Interviewer: The target is a DUF4286 domain-containing protein from unclassified Bacteroidales, with the sequence: MIIFNTTYHVDDEIHSDYLDYIRSTFIPQALESGFLYEARLARIVAQHNEPGTSYSLQFRVKNSDTLRLWLNTSGDSLNKELVARFGSKIAGFVTLLEEID

The starting minibinder is: SIKTYKILLTFLKAMFDHVKKQQYRVKRNGDEDDPEDKELIEEFEEKIQAYKEALEKLEKNPDDEELQEELDKLQAEIWELGWEYYKSILSR

Structure prediction before any mutation:
Amino acid sequence: MIIFNTTYHVDDEIHSDYLDYIRSTFIPQALESGFLYEARLARIVAQHNEPGTSYSLQFRVKNSDTLRLWLNTSGDSLNKELVARFGSKIAGFVTLLEEID
Amino acid sequence: SIKTYKILLTFLKAMFDHVKKQQYRVKRNGDEDDPEDKELIEEFEEKIQAYKEALEKLEKNPDDEELQEELDKLQAEIWELGWEYYKSILSR
């Protein structure tokens, strides 16, 4: 089982717009196919005086083949829409996590 | 602000370090390099260097709107490269 994690660093001025879009559009559309499930959005606790806010958005997915299928059918267009909307004010960094017993 | 761009540079460098580590894993395991991955890494290096250079210029001229626009464009382009990198990894 794989966790598809993206860490976003978000400029202060678009914080509310980012959260609204992620909750109302990105997450629902990412979950639509059923390939991704158990969305979790969390703020990453940062040290003092750093501008911007970092977030972790995670989805569970059965395996890397299922993630690849989601990317090819939905994920690429969703990411491109996110970049088109916020690209000058946020950046995302993907990390794939494998659950360890 | 300059401080915002500096934090973004740190974030973008972390993406690049991850990409380089994946390339080294491929070589160590005896797999042949994918030519598309090599091109992506080279493009990463170019854009990260361009970002660093534009930021150094902006530090000396903080009100330069053209440099701010260049940094914004490079940030979005670097993010797209990271996405293409992860798609390439998953296709293997």

Designer: All structures and changes in binding here are computed, not measured.

Interviewer: The first binder mutant carries p.Ile7Leu and p.Ala76Pro. Ile7, in helix 1, rests on target His9, Glu50 and Pro51, and Ala76, in helix 3, on target Gly87. What consequence does this have for binding?

Designer: Predicted binding is about unchanged, so the starting design stays. Leu7 keeps target Glu50 and Pro51 but loses His9, while Pro76 only grazes the surface. The lost packing seems dispensable.

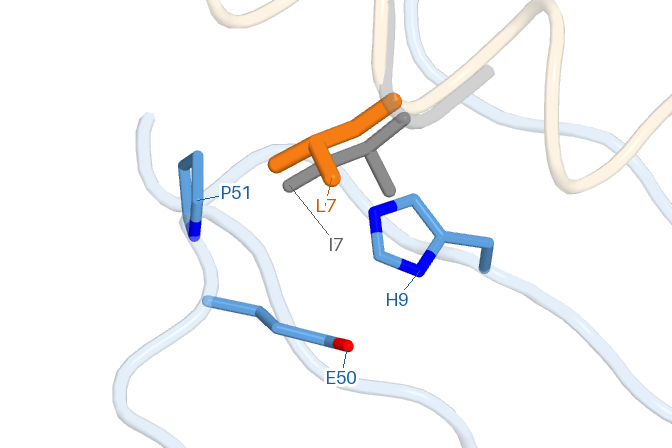
The p.Ile7Leu site, with the old side chain gray, the new one orange, and target His9, Glu50 and Pro51 blue. Dashes in these pictures mark polar contacts in a single prediction; some don't hold up in repeat predictions, and the text doesn't count them.

Interviewer: How do p.Lys3Arg and p.Ala76Asp affect binding strength? Lys3, in helix 1, touches target Pro51, and Ala76 meets target Gly87.

Designer: Predicted strength decreases, and no reliable pose emerges. A carboxylate might sit poorly against the backbone of target Gly87, but either mutation could be responsible.

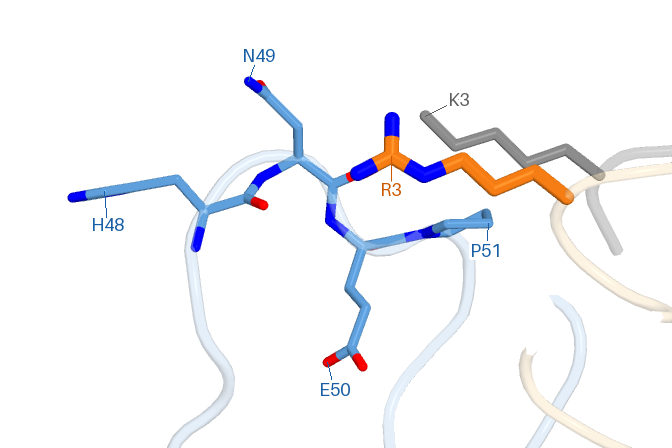
The p.Lys3Arg site beside target His48, Asn49, Glu50 and Pro51.

Interviewer: Take p.Lys3Gly with p.Ile7Tyr, replacing both residues that lie against target Pro51. Tighter, looser or the same?

Designer: About the same, as modelled. Tyr7 keeps the isoleucine's partners and hydrogen bonds to target Glu50, but Gly3 hardly reaches target Pro51 and helix 3 loses contacts with target Gly87. Gains and losses may cancel.

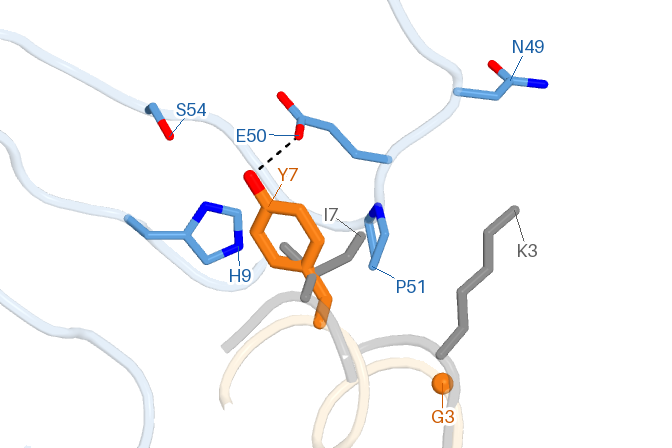
The p.Ile7Tyr and p.Lys3Gly sites near target His9, Glu50 and Pro51.

Interviewer: Tell me what p.Gln75Tyr and p.Lys87Tyr, both in helix 3, do to affinity. Gln75 touches target Ser88 and hydrogen bonds to the target backbone at Gly87 and Ile90. Lys87 forms a salt bridge with target Asp76.

Designer: They lower predicted affinity sharply, leaving no trustworthy pose. Tyrosine probably cannot reproduce glutamine's bonding geometry, though the two mutations may share the blame.

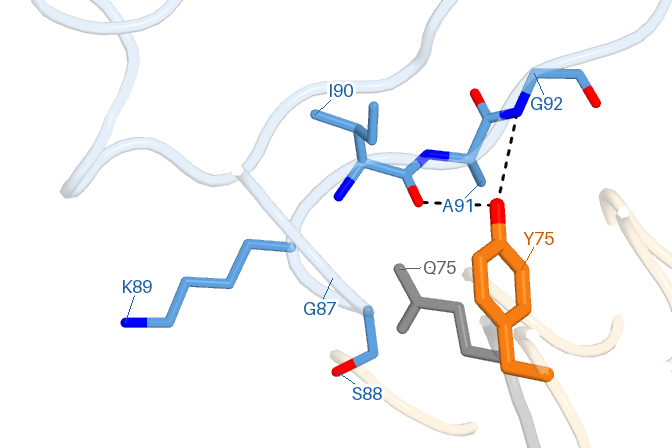
The p.Gln75Tyr site along the target stretch from Gly87 to Gly92.

Interviewer: Near the end of helix 3, binder Tyr86 touches target Val94, and Leu90 meets target Leu67 and Leu71. What follows for binding from p.Tyr86Val and p.Leu90Asn?

Designer: Essentially no change is predicted. Val86 still touches target Val94, while Asn90 keeps target Leu71 and gains a backbone hydrogen bond with target Arg68. That may offset the reduced hydrophobic contact.

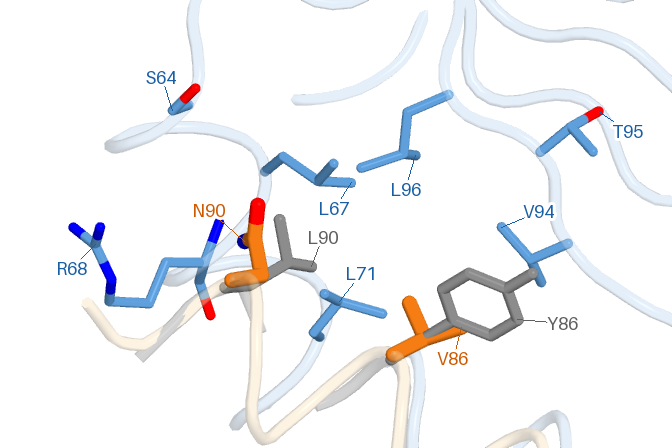
The p.Leu90Asn and p.Tyr86Val sites with target Leu67, Arg68, Leu71 and Val94.

Interviewer: Identify the impact of p.Gln75Trp and p.Trp79Ser. Gln75 bonds to the target backbone, and Trp79 lies among target Tyr8, Leu82, Val83, Gly87, Ile90, Ala91 and Gly92.

Designer: Computed binding strength decreases. The pose is uncertain, so I can only suspect the loss of the glutamine's amide, the replacement of a large ring by polar serine, or both.

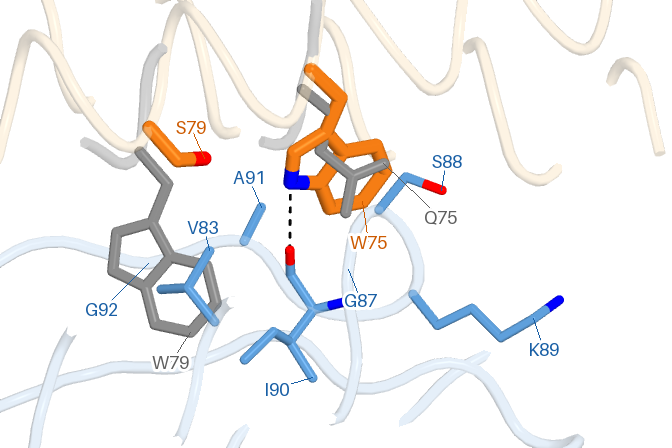
The p.Trp79Ser and p.Gln75Trp sites with target Val83 and Gly87 through Gly92.

Interviewer: What is the verdict on p.Leu90Ile alone, where leucine contacts target Leu67 and Leu71?

Designer: Much the same predicted binding. Ile90 sits against target Arg68 and Leu71, with a backbone hydrogen bond to that arginine. One aliphatic side chain apparently serves as well as the other.

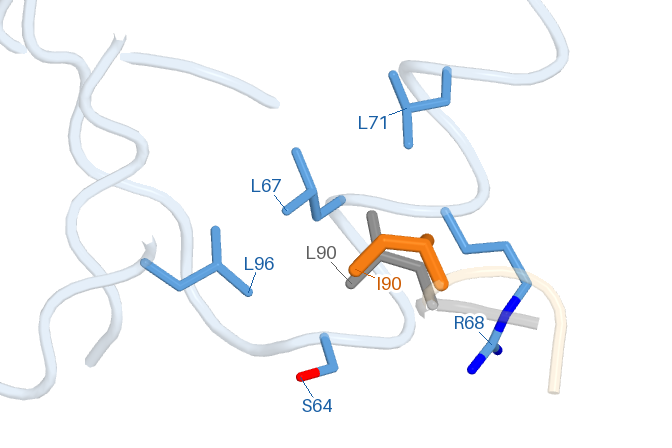
The p.Leu90Ile site among target Ser64, Leu67, Arg68, Leu71 and Leu96.

Interviewer: What do p.Leu8Glu and p.Glu80Pro do to affinity? Leu8, in helix 1, just brushes target His9 and Ala91, while Glu80, in helix 3, leans on target Val83.

Designer: They greatly lower expected affinity, and the binder cannot be placed reliably. Proline may disrupt helix 3, and glutamate may be costly to bury near target Ala91. Neither effect is isolated.

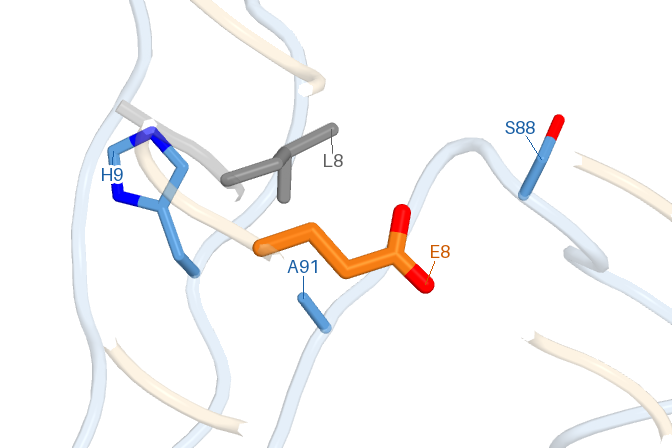
The p.Leu8Glu site near target His9, Ser88 and Ala91.

Interviewer: What consequence do p.Phe11Val and p.Glu84Ser have? Phe11, in helix 1, covers the target strands at Thr7, His9, Ala91, Gly92 and Phe93. Glu84, in helix 3, sits near the like charge of target Asp76.

Designer: Binding is predicted to weaken, with no dependable pose. Valine probably covers too little of the strands, outweighing any relief of charge repulsion.

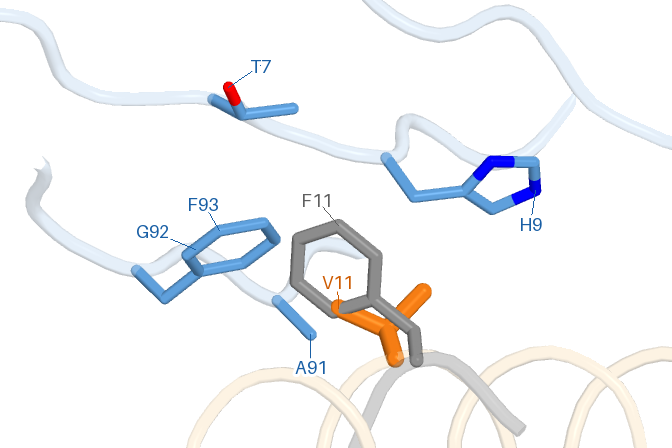
The p.Phe11Val site over target Thr7, His9, Ala91, Gly92 and Phe93.

Interviewer: And the impact of p.Phe11Asn with p.Glu80Ala, replacing that same ring and the glutamate against target Val83?

Designer: Modelled binding strength decreases, and the new contacts are unclear. Both mutants lacking binder Phe11 fare worse, suggesting that the ring matters, although each has a second mutation.

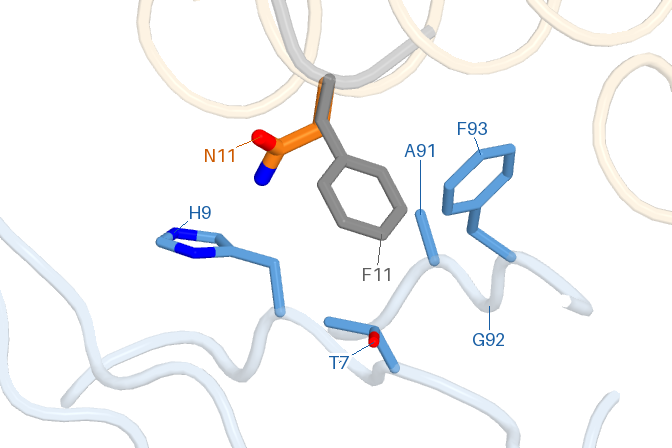
The p.Phe11Asn site facing target Thr7, His9, Ala91, Gly92 and Phe93.

Interviewer: Give a verdict on p.Asp72Asn and p.Lys87Tyr. Asp72, in helix 3, touches target Ser88, and Lys87 pairs with target Asp76.

Designer: Looser, by prediction, without a settled pose. Tyr87 recurs in a weaker mutant, so its rigid ring may fit poorly beside target Asp76, but it never appears alone.

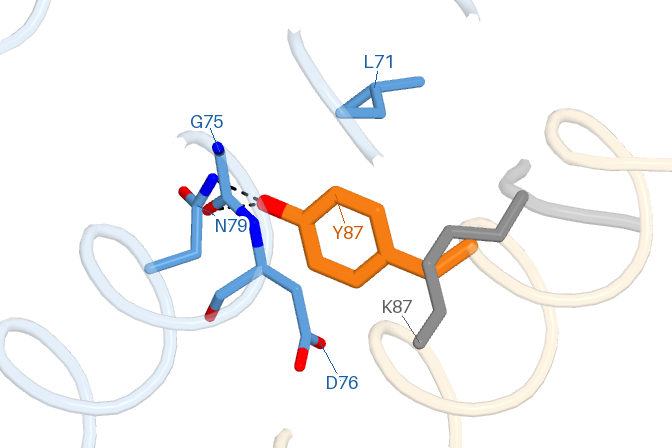
The p.Lys87Tyr site beside target Leu71, Gly75, Asp76 and Asn79.

Interviewer: Tell me what p.Lys3Tyr and p.Lys87Arg do to affinity. These lysines meet target Pro51 and Asp76, respectively.

Designer: They lower predicted affinity, so the starting design remains the best design so far. No credible pose explains why. Keeping a positive charge at binder position 87 is not enough in this pairing.

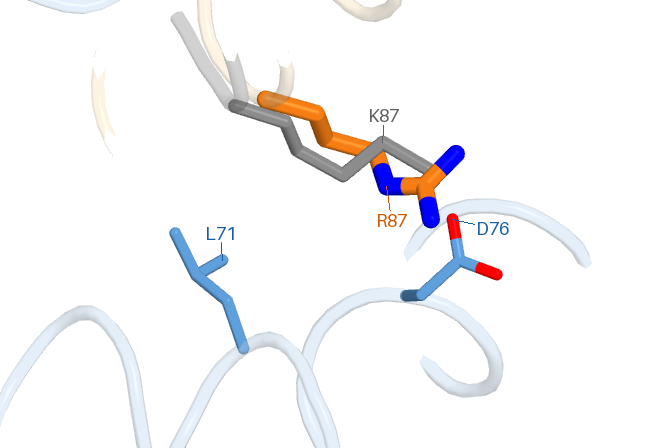
The p.Lys87Arg site with target Leu71 and Asp76.

Interviewer: What follows from p.Glu65Lys and p.Tyr86Phe? Glu65, in helix 3, has no lasting target contact, and Tyr86 rests on target Val94.

Designer: Predicted binding becomes stronger, and both mutations carry forward. Phe86 reaches target Phe4, Leu67, Leu71, Val94 and Leu96. Removing the hydroxyl plausibly lets the ring settle into this hydrophobic patch, though Lys65 could also contribute.

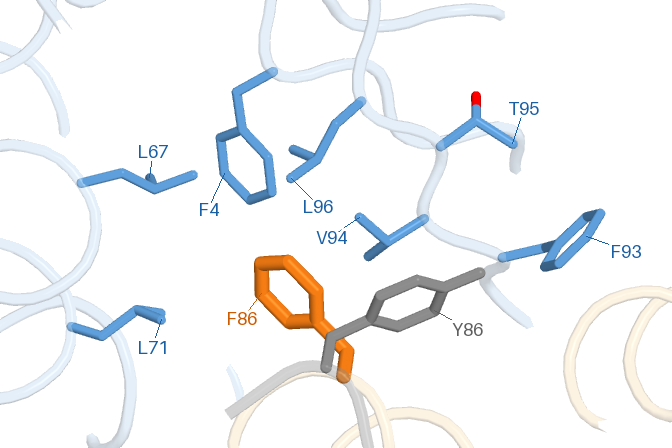
The p.Tyr86Phe site among target Phe4, Leu67, Leu71, Val94 and Leu96.

Interviewer: In that design, binder Ile7 touches target Glu50 and Pro51. Identify the impact of p.Ile7Ala.

Designer: Computed binding strength increases, making this the best design so far. Ala7 touches only target Pro51, so the contacts do not explain the gain. Alanine may stabilize the helix or leave the target loop more room.

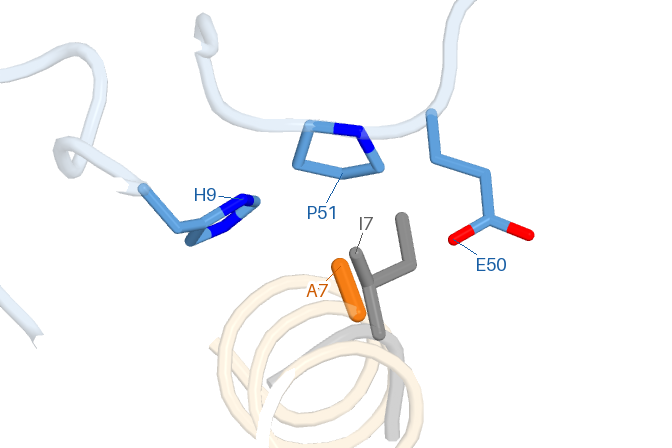
The p.Ile7Ala site beside target His9, Glu50 and Pro51.

Interviewer: Tighter, looser or the same with p.Leu8Met and p.Ile48Leu? Leu8 skims target His9 and Ala91, while Ile48, in helix 2, makes no consistent target contact.

Designer: Tighter, as modelled, and both are kept. Met8 packs against target His9, Ile90 and Ala91, and binder His18 gains a hydrogen bond to the backbone of target Val94. Flexible methionine may reach where leucine cannot, but an indirect effect of Leu48 remains possible.

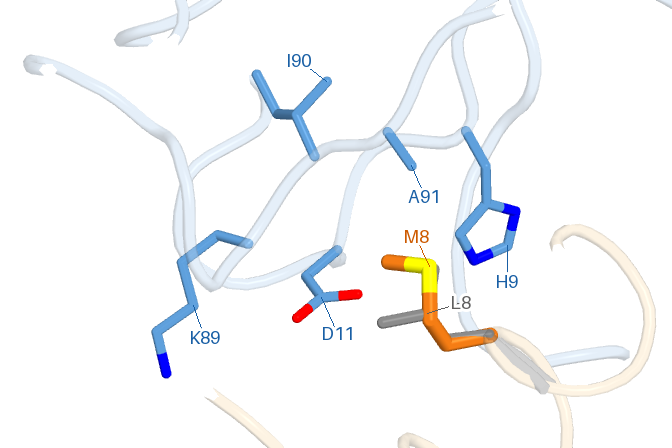
The p.Leu8Met site near target His9, Ile90 and Ala91.

Interviewer: What do p.Ala7Ile and p.Gln75Trp do to affinity? Ala7 touches target Pro51, and Gln75 bonds to the backbone of target Gly87 and Ile90.

Designer: They lower predicted affinity a great deal. Trp75 spreads over target Val83, Gly87, Ser88, Ile90 and Ala91 without those hydrogen bonds. Ile7 reaches target His9, while binder Met8 and Phe11 lose some strand contacts. Undoing the helpful alanine and losing the amide may both cost.

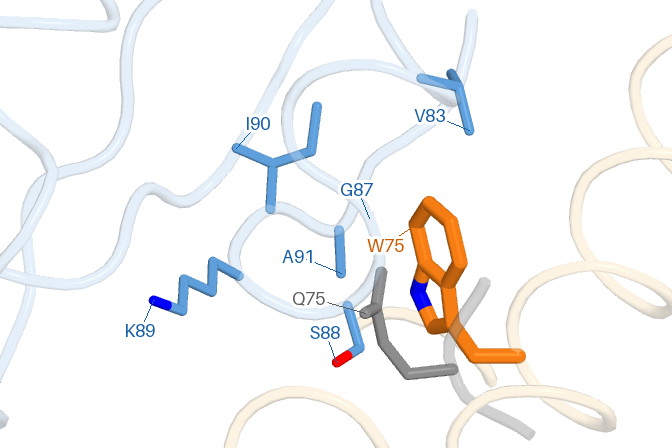
The p.Gln75Trp site with target Val83 and Gly87 through Ala91.

Interviewer: What consequence do p.Met15Phe and p.Gln75Leu have? Met15, in helix 1, lies on target Phe93, and Gln75 makes those same backbone bonds.

Designer: Binding is expected to weaken. Phe15 keeps target Phe93, and Leu75 touches target Ser88, Lys89 and Ile90, but its side chain cannot hydrogen bond. Binder His18 also loses its bond to target Val94. Packing seems a poor substitute for these polar contacts, though neither mutation is isolated.

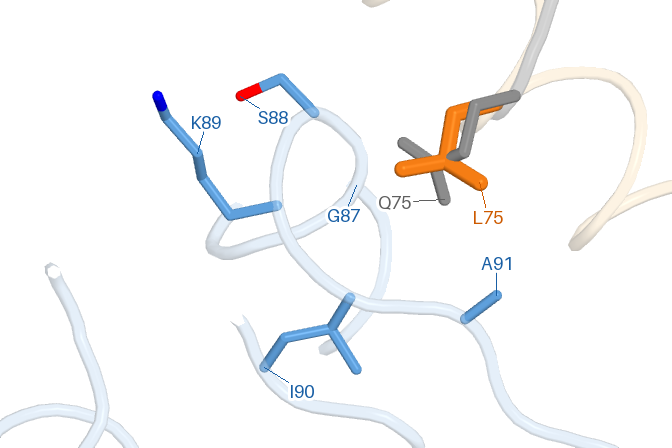
The p.Gln75Leu site along target Gly87 through Ala91.

Interviewer: Your verdict on p.Trp79Val and p.Leu90Ile? Trp79 fills the patch around target Tyr8, Val83 and Ile90. Leu90 now touches target Leu67 and Arg68, with a backbone hydrogen bond to the latter.

Designer: About the same in the prediction, so neither is kept. Val79 retains only target Ala91, while binder Ile90 adds target Leu71. The contacts do not explain why losing so much packing costs so little.

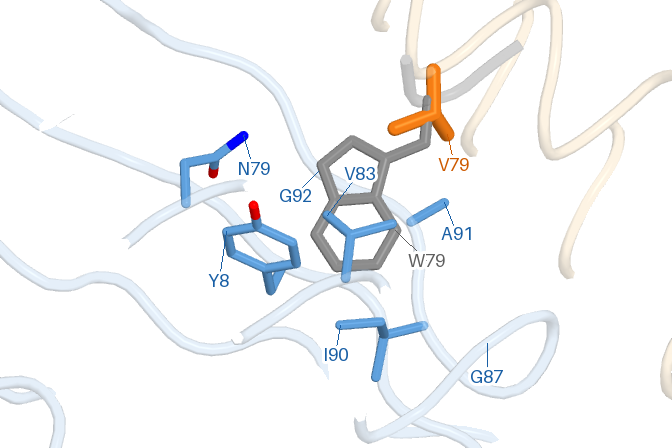
The p.Trp79Val site facing target Tyr8, Val83, Gly87, Ile90 and Ala91.

Interviewer: Tell me what p.Lys87Met and p.Leu90Phe do to affinity. Lys87 touches target Leu71 and pairs with target Asp76, close to the like charge of target Lys80. Leu90 rests on target Leu67 and Arg68.

Designer: They raise predicted affinity, and both are kept. Met87 lies against target Leu71 and Asp76, shedding both the salt bridge and the repulsion. Phe90 keeps the backbone bond and covers target Ser64, Leu67, Arg68, Leu71 and Leu96. Together they probably bury this largely hydrophobic surface more fully.

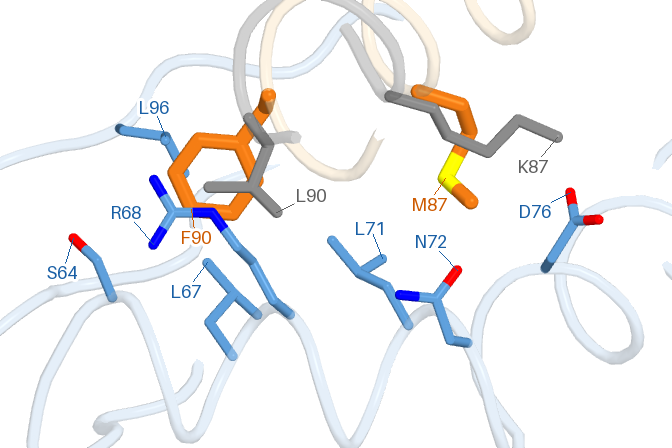
The p.Leu90Phe and p.Lys87Met sites with target Ser64, Leu67, Arg68, Leu71, Asp76 and Leu96.

Interviewer: Which design is best overall?

Designer: That one, combining p.Ile7Ala, p.Leu8Met, p.Ile48Leu, p.Glu65Lys, p.Tyr86Phe, p.Lys87Met and p.Leu90Phe. Its predicted binding is far better than the starting design's, and its interface is modelled with confidence.

Its sequence is: SIKTYKAMLTFLKAMFDHVKKQQYRVKRNGDEDDPEDKELIEEFEEKLQAYKEALEKLEKNPDDKELQEELDKLQAEIWELGWEYFMSIFSR

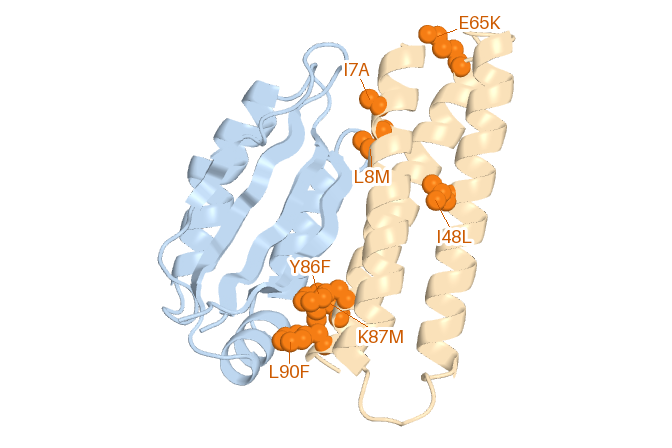
The final complex, with the target pale blue, the binder pale orange, and side chains that differ from the start as orange spheres.

Interviewer: What does this target want from a binder?

Designer: The predictions favor hydrophobic coverage plus hydrogen bonds to the target backbone. On binder helix 1, that means a small Ala7 beside the target loop, with flexible Met8, aromatic Phe11, nonpolar Met15 and hydrogen-bonding His18 along the target strands.

On binder helix 3, they favor the Gln75 amide against the target backbone from Gly87 to Ile90, and Phe86, Met87 and Phe90 around target Leu71. Binder Trp83 packs there too and bonds to target Asp76, but is never varied. Binder Trp79 makes broad contact, yet valine is tolerated alongside p.Leu90Ile.

They disfavor mutants that shrink binder Phe11, put aromatic or aliphatic residues at 75, or place tyrosine or arginine at 87. The same goes for p.Leu8Glu with p.Glu80Pro, and p.Lys3Arg with p.Ala76Asp. Only the gain from Ala7 is isolated, so the other preferences are inferences from paired mutations and modelled contacts.